Designing a nanobody against a MerR family regulator

The target is a MerR family transcriptional regulator from Pseudomonadota.

Target sequence: MRIGELAEACDVSRDTLRFYEQRGLIAARRTANGYRDYPVEMVQLITYIKTAQRLGFSLGEISQHVGGLWQTSDPDQSVTQLLQDKLALIERRIDELQQLRSELLQRLTTTCPLRA

Starting nanobody, numbered sequentially along the chain: QVQLVESGGGLVQAGGSLRLSCAASGRTSSILGMGWFRQAPGKEREFVAAINFLTDTTYYADSVKGRFTISRDNAKNTVYLQMNSLKPEDTAVYYCAARILVELLGLYLPRYGYWGQGTQVTVSS

Co-folded model of the target and the binder:
Amino acid sequence: MRIGELAEACDVSRDTLRFYEQRGLIAARRTANGYRDYPVEMVQLITYIKTAQRLGFSLGEISQHVGGLWQTSDPDQSVTQLLQDKLALIERRIDELQQLRSELLQRLTTTCPLRA
Amino acid sequence: QVQLVESGGGLVQAGGSLRLSCAASGRTSSILGMGWFRQAPGKEREFVAAINFLTDTTYYADSVKGRFTISRDNAKNTVYLQMNSLKPEDTAVYYCAARILVELLGLYLPRYGYWGQGTQVTVSS
Repeated sequence: MRIGELAEACDVSRDTLRFYEQRGLIAARRTANGYRDYPVEMVQLITYIKTAQRLGFSLGEISQHVGGLWQTSDPDQSVTQLLQDKLALIERRIDELQQLRSELLQRLTTTCPLRA
Repeated sequence: QVQLVESGGGLVQAGGSLRLSCAASGRTSSILGMGWFRQAPGKEREFVAAINFLTDTTYYADSVKGRFTISRDNAKNTVYLQMNSLKPEDTAVYYCAARILVELLGLYLPRYGYWGQGTQVTVSS
């Protein structure tokens, strides 16, 4: 498919697709006439990239992980570990924000609402 | 469906060379890349080399860098593994694998979804 068809199918801009291609995450083949042709499988690969970005992974992290998958016959454990590590980071951040919330509430309750 | 057939294995003296071939047939348009793995008796299967069909990027295990070269023939859906300076520790069954997108945990991710039957490589000292 052409880049415009791919962009529509994946609900992303053409600039986003060109950026993914520059990062080596997707690629096109040239036809005999020199047109760029993207395999239909790119729709699913781009959906994978979009989902990983929504979960908080940078394109650099995604590119490195995808590169590492080339060297393993069983990626399921690697993907599970990657997701578990991200979850642990998120849970730590939640704990930190809850501690901050508690500190703010304490300061609000220890501030005298009436002046003497 | 994709079928993979390896060829080119055999017996060779240490220091010698072999060229393995892997021909893909069937629904080959779904293949995103191909790789070679090997398994010696009593050992776990290990990665040897791979090539990304989209970018032509190649990957090698540290143990084979500088000795093995992976290449492809786009017209024939065939990949080759040129193995030079072979050592007795390279003795193994060599498997070709094709990389496709497979759904896992609600995500589509590339993995080796099709495997050949294997070809024996034996390096004598």

All structures and binding effects described here come from computation, and none has been measured.

Here p.Arg99Val, in the binder's CDR3, raises predicted binding over the starting design. Arg99 packs against the target's Leu69 and Trp70 and hydrogen bonds to the Leu69 backbone. Valine keeps only the Trp70 contact, while the binder's Tyr59 picks up the target's Gly67 and Gln71. A nonpolar side chain may suit this greasy spot better than a charge, even at the cost of a hydrogen bond. This variant becomes the reference, the design that substitutions are added to and compared with.

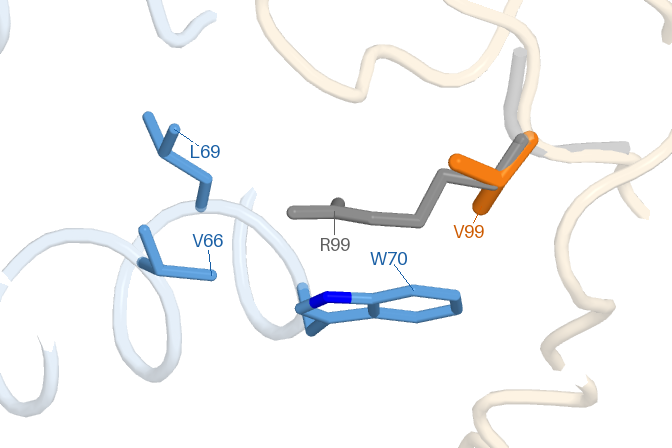
p.Arg99Val beside the target's Val66, Leu69 and Trp70, with the old side chain gray, the new one orange and target residues blue. Dashes in these pictures mark polar contacts in a single prediction; only those that persist from model to model count as bonds in the text.

Following p.Leu109Ala, modelled binding is essentially unaltered. This CDR3 leucine rests on the target's Tyr48, Leu69 and Val79, and alanine only grazes the latter two. New contacts from the binder's Leu105 to the target's Thr80, and from its Pro110 to Trp70, may make up the difference. The reference keeps Leu109.

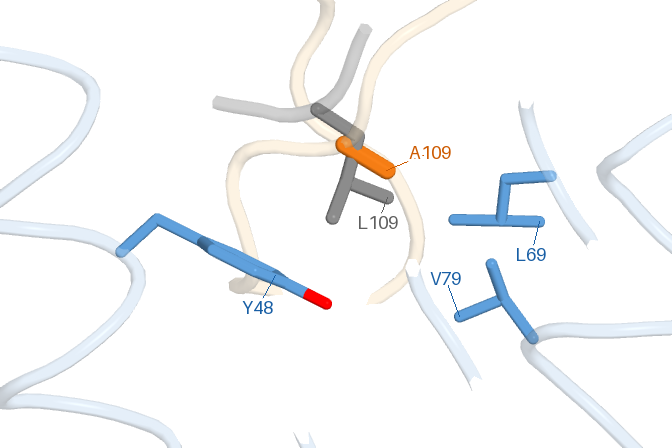
p.Leu109Ala with the target's Tyr48, Leu69 and Val79.

As for p.Leu32Tyr/p.Val99Phe, the binder is predicted to bind better. In CDR1, Leu32 touches only the target's Glu41, whereas tyrosine also hydrogen bonds to that residue's backbone and reaches Leu45. Phe99 keeps the target's Trp70 and recovers Leu69 without bringing back a charge. Both rings plausibly cover more of the nonpolar helical surface, though their contributions cannot be separated. The pair enters the reference.

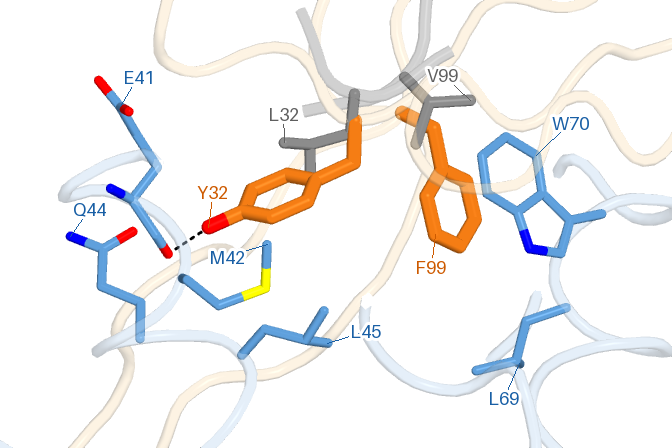
p.Leu32Tyr/p.Val99Phe with the target's Glu41, Met42, Gln44, Leu45, Leu69 and Trp70.

Here p.Ile51Phe keeps computed binding about steady. This CDR2 position hardly reaches the target's Trp70 with either side chain, so the added bulk finds nothing new to pack against. Ile51 stays.

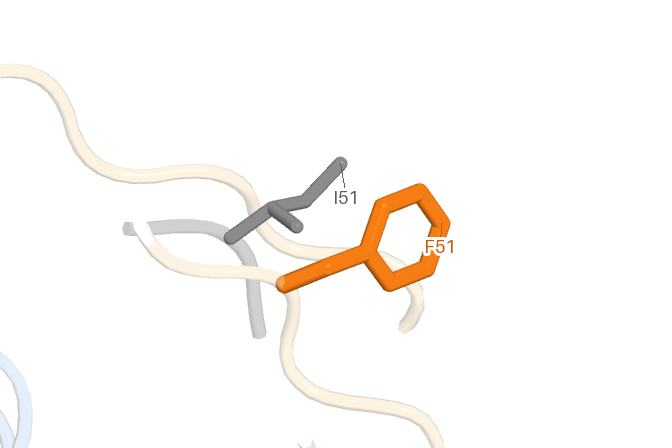
p.Ile51Phe, with no target residue close enough to draw.

Following p.Tyr112Lys, predicted binding is sharply reduced. Tyr112, in CDR3, lies against the target's Trp70 and hydrogen bonds to its backbone. With lysine, the complex cannot be modelled reliably, so there are no new contacts to read. A flexible, charged chain is probably a poor stand-in for a ring that both packs and bonds. The substitution is dropped.

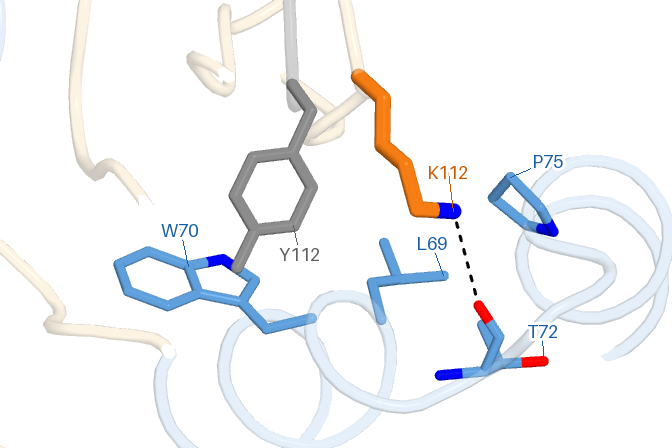
p.Tyr112Lys with the target's Leu69, Trp70, Thr72 and Pro75.

As for p.Tyr112Arg, the binder is expected to bind far worse. Arginine has a flat end group and can donate hydrogen bonds, yet it too leaves the docking uncertain. This suggests that the tyrosine's fit against the target's Trp70 anchors the complex, although only positive replacements have been tried. Tyr112 stays.

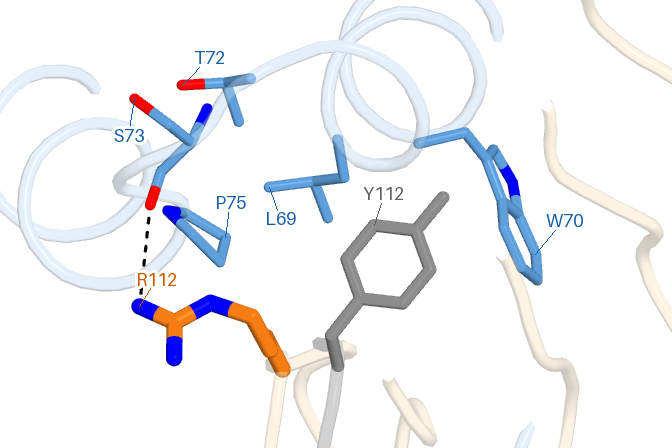
p.Tyr112Arg with the target's Leu69, Trp70, Thr72, Ser73 and Pro75.

Here p.Tyr108Arg lowers predicted binding. The CDR3 tyrosine lies across the target's helical Gln44 and Thr47. Arginine trades that packing for a hydrogen bond to Gln44, and the binder's Leu101 loses the target's Leu45. The bond apparently does not repay the lost surface, and the reference is unchanged.

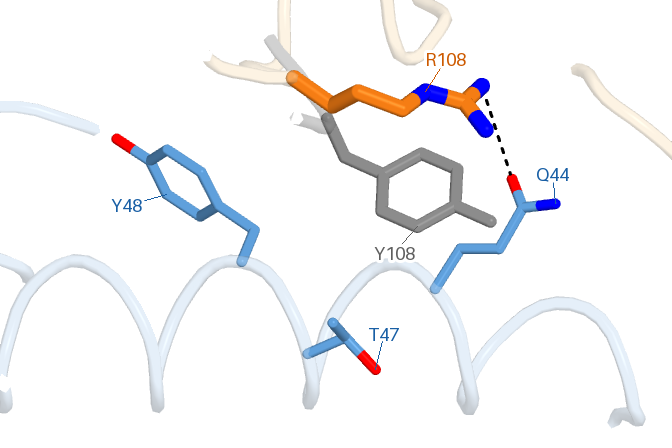
p.Tyr108Arg with the target's Gln44, Thr47 and Tyr48.

Following p.Pro110Leu, computed binding stays much the same. Proline, in CDR3, sits on the target's Tyr48 and Leu69. Leucine keeps Tyr48 and exchanges Leu69 for Leu45 and Val66, while the binder's Tyr32 shifts its packing from the target's Glu41 to Met42. It looks like an even trade of hydrophobic contacts, and Pro110 remains.

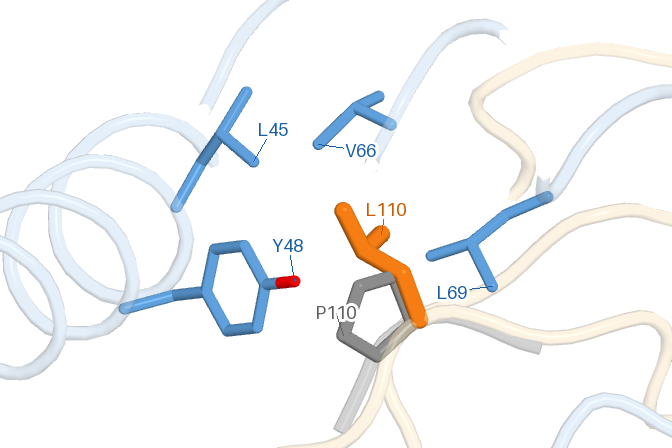
p.Pro110Leu with the target's Leu45, Tyr48, Val66 and Leu69.

As for p.Phe53Leu/p.Ile100Lys, the binder ends up with weaker predicted binding. Neither position, in CDR2 and CDR3 respectively, holds a lasting contact with the target before or after. Yet the binder's Tyr108 loses the target's Gln44 and Thr47, and its Tyr59 loses Gln71. An indirect effect on loop shape is possible, but this variant cannot say which substitution is responsible. Neither is kept.

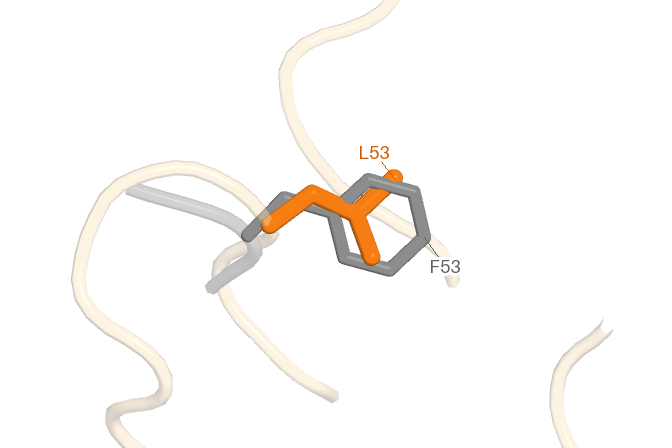
p.Phe53Leu, with no target residue near enough to show.

Here p.Ile51Tyr leaves modelled binding about where it is. Like isoleucine and phenylalanine, tyrosine only brushes the target's Trp70, and its hydroxyl finds no partner on the target. The position seems tolerant, and the reference keeps isoleucine.

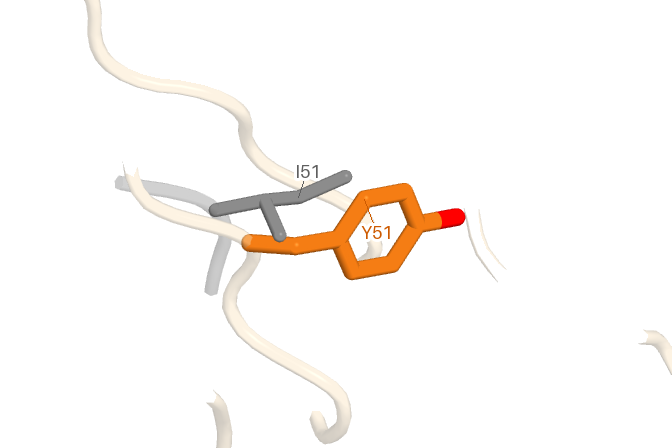
p.Ile51Tyr, with no target residue within drawing range.

Following p.Tyr32Ile/p.Pro110Val, predicted binding is greatly reduced. Ile32 touches the target's Glu41 and Trp70 but gives up Leu45 and the backbone hydrogen bond. Val110 moves off the target's Tyr48 and Leu69 onto Trp70. The binder's Phe99, Leu101 and Tyr108 also lose their respective contacts with Leu69, Leu45 and Gln44. The damage appears to spread across the interface and cannot be assigned to one substitution, so both are discarded.

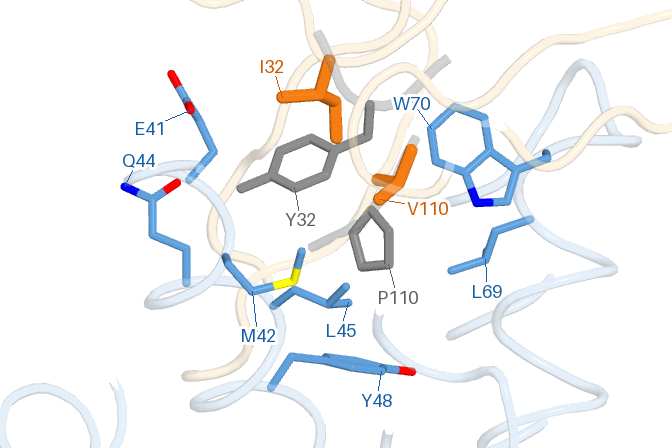
p.Tyr32Ile/p.Pro110Val with the target's Glu41, Met42, Gln44, Leu45, Tyr48, Leu69 and Trp70.

As for p.Tyr108Glu, the binder is computed to bind worse. Glutamate leaves the target's Gln44 and Thr47 and merely skims Tyr48, and the binder's Leu101 again loses the target's Leu45. Since both charges fare poorly here, the likely cause is the missing ring, which may also steady Leu101. Tyr108 stays.

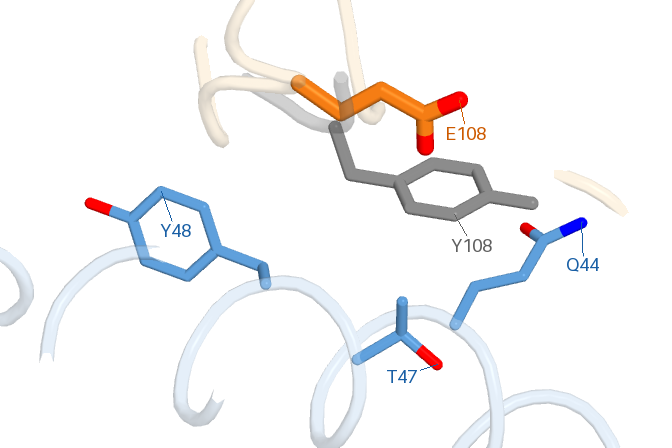
p.Tyr108Glu with the target's Gln44, Thr47 and Tyr48.

Here p.Thr55His raises predicted binding. Threonine, in CDR2, scarcely reaches Gly24 in a target loop, whereas histidine packs against it, and the binder's neighboring Leu54 gains the target's Ala27. Glycine has no side chain, so its exposed backbone plausibly offers a good resting place for a flat ring. His55 joins the reference.

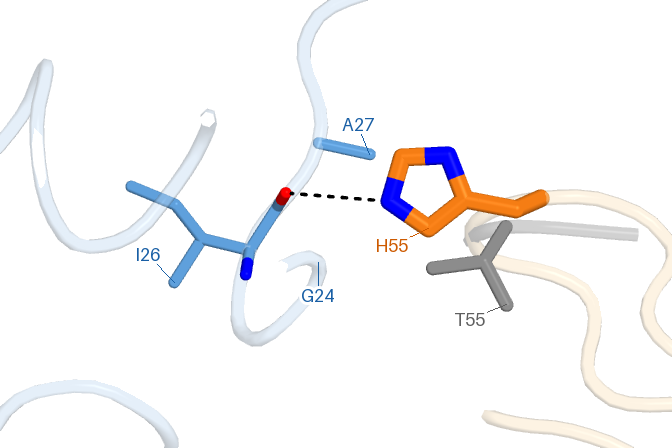
p.Thr55His with the target's Gly24, Ile26 and Ala27.

Following p.Tyr59Arg, modelled binding is reduced. This CDR2 tyrosine packs on the target's Trp70 and Gln71. Arginine keeps Trp70 but swaps Gln71 for Gly67, and the binder's Tyr108 loses the target's Thr47. The charge gains no salt bridge, and a ring probably fits this stretch of helix better. Tyr59 is retained.

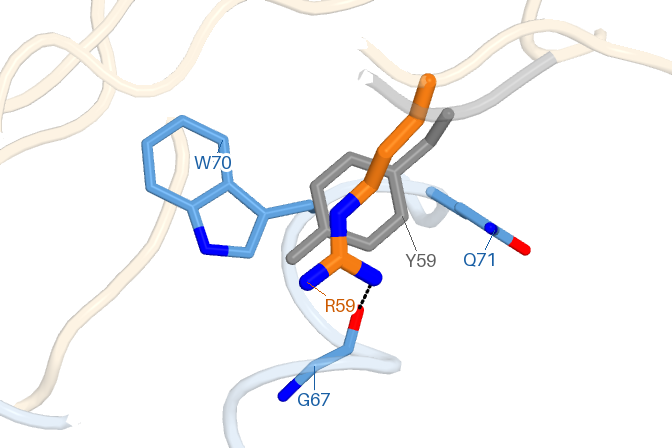
p.Tyr59Arg with the target's Gly67, Trp70 and Gln71.

As for p.Gly113Ala, the binder is predicted to bind about as well as before. Neither residue at this CDR3 position makes a stable contact with the target, and the loop seems to accept the extra methyl group. The reference keeps glycine.

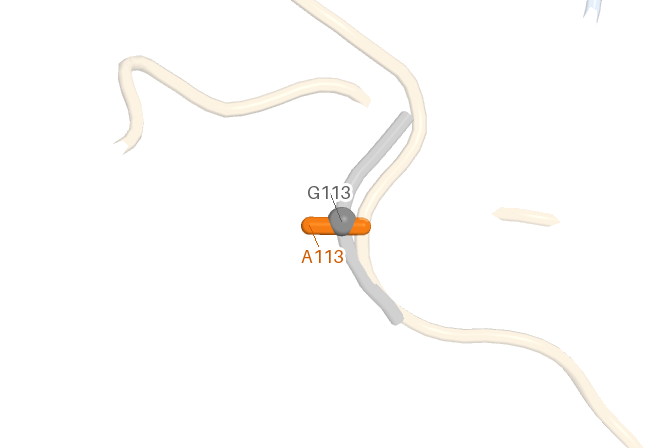
p.Gly113Ala, with no target residue close enough to appear.

Here p.Phe53Leu, on its own, lowers computed binding. Neither side chain engages the target consistently, and the only contact change is a gain, between the binder's Tyr112 and the target's Thr72. The contacts therefore do not explain the result. Phe53 may support the shape of CDR2, and its loss could account for at least part of the earlier drop with p.Phe53Leu/p.Ile100Lys. It stays in place.

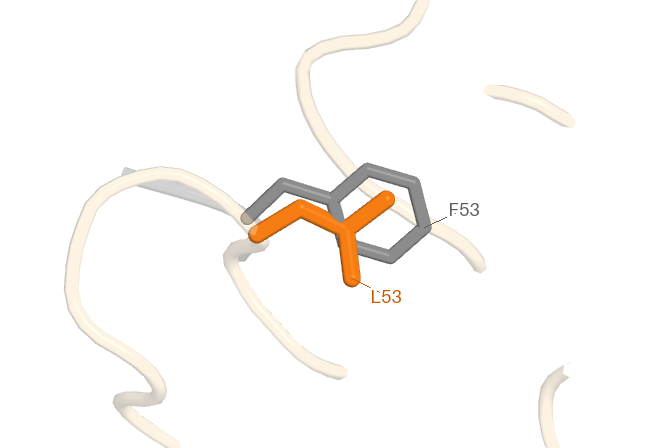
p.Phe53Leu alone, with no target residue near enough to draw.

Following p.Leu101Phe/p.Gly113Ala, predicted binding is reduced. Leu101, in CDR3, packs on the target's Gln44 and Leu45, and phenylalanine keeps both while adding Tyr48. Ala113 still has no regular contact. Because p.Gly113Ala alone is neutral, Phe101 is the likelier cause. Its contacts do not show why, though the ring may be too bulky for the space. Neither substitution is carried forward.

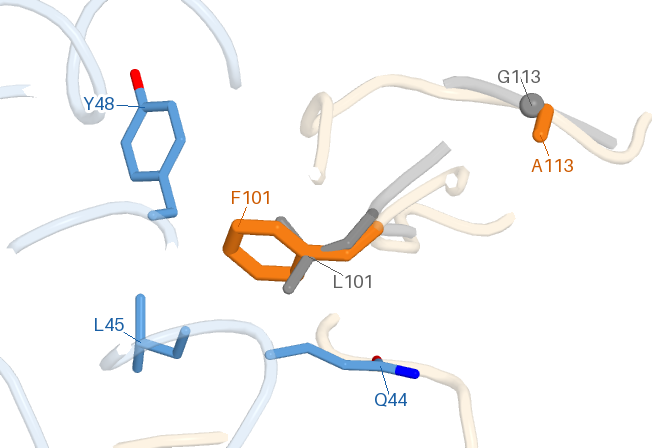
p.Leu101Phe/p.Gly113Ala with the target's Gln44, Leu45 and Tyr48.

As for p.Phe99Tyr, the binder is expected to bind far worse. Tyrosine packs on the target's Leu69 and Trp70 just as phenylalanine does, and the loss of the contact between the binder's Tyr59 and the target's Gln71 seems too small to explain the drop. The added hydroxyl may be buried without a partner. That would agree with the earlier gain from replacing arginine with valine, since both results point to a nonpolar site. Phe99 stays.

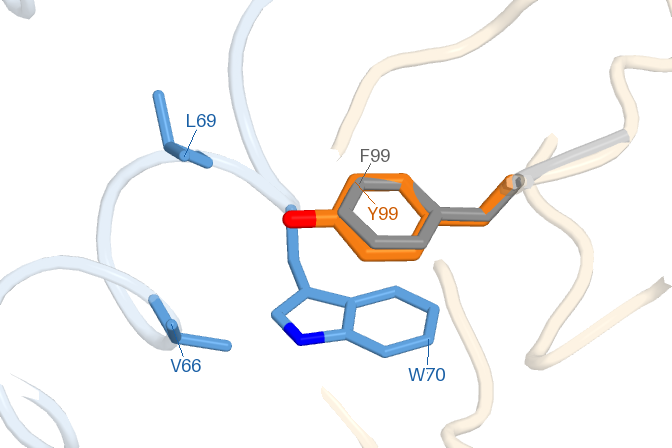
p.Phe99Tyr with the target's Val66, Leu69 and Trp70.

The best design overall is p.Leu32Tyr/p.Thr55His/p.Arg99Phe. It is predicted to bind far better than the starting nanobody, with moderate confidence in the modelled interface.

Final sequence: QVQLVESGGGLVQAGGSLRLSCAASGRTSSIYGMGWFRQAPGKEREFVAAINFLHDTTYYADSVKGRFTISRDNAKNTVYLQMNSLKPEDTAVYYCAAFILVELLGLYLPRYGYWGQGTQVTVSS

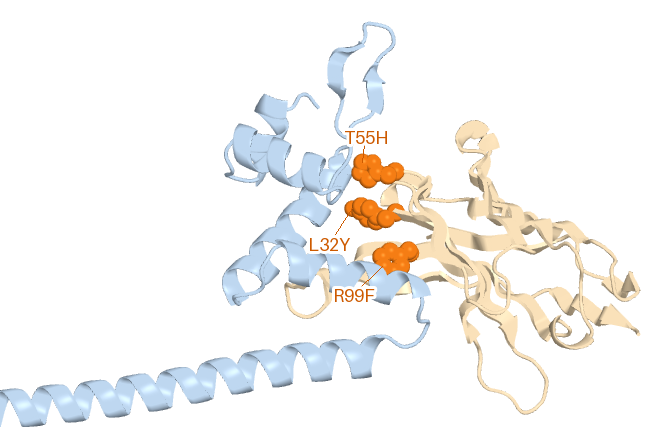
The whole final complex, with the target pale blue, the binder pale orange and the side chains that differ from the start as orange spheres.

Against this target, the predictions favor a binder that surrounds the target's Leu69 and Trp70 with aromatic rings. On the binder, that means tyrosine at 112 to pack and hydrogen bond, tyrosine at 59, and a fully nonpolar residue at 99, where the best design has phenylalanine. Along the target helix from Glu41 to Tyr48, they favor the binder's Tyr108, a medium-sized Leu101 and a hydrophobic proline or leucine at 110. Tyr32 bonds to the backbone of the same helix, though it was only ever changed alongside another position. A histidine ring at binder position 55 extends the interface to the target's Gly24 loop. The binder's Arg111 forms a salt bridge with the target's Asp76, and its framework residues Phe37, Phe47 and Trp115 cover the target's Gln71 to Ser73, but none of these was varied.

The predictions argue against replacing the binder's tyrosines at 59, 108 and 112 with charged residues, adding a hydroxyl to Phe99, pairing Ile32 with Val110 and, probably, enlarging Leu101. They also favor keeping Phe53, even though it makes no lasting contact with the target. Binder positions 51, 109 and 113 accept the substitutions tried, with no predicted gain.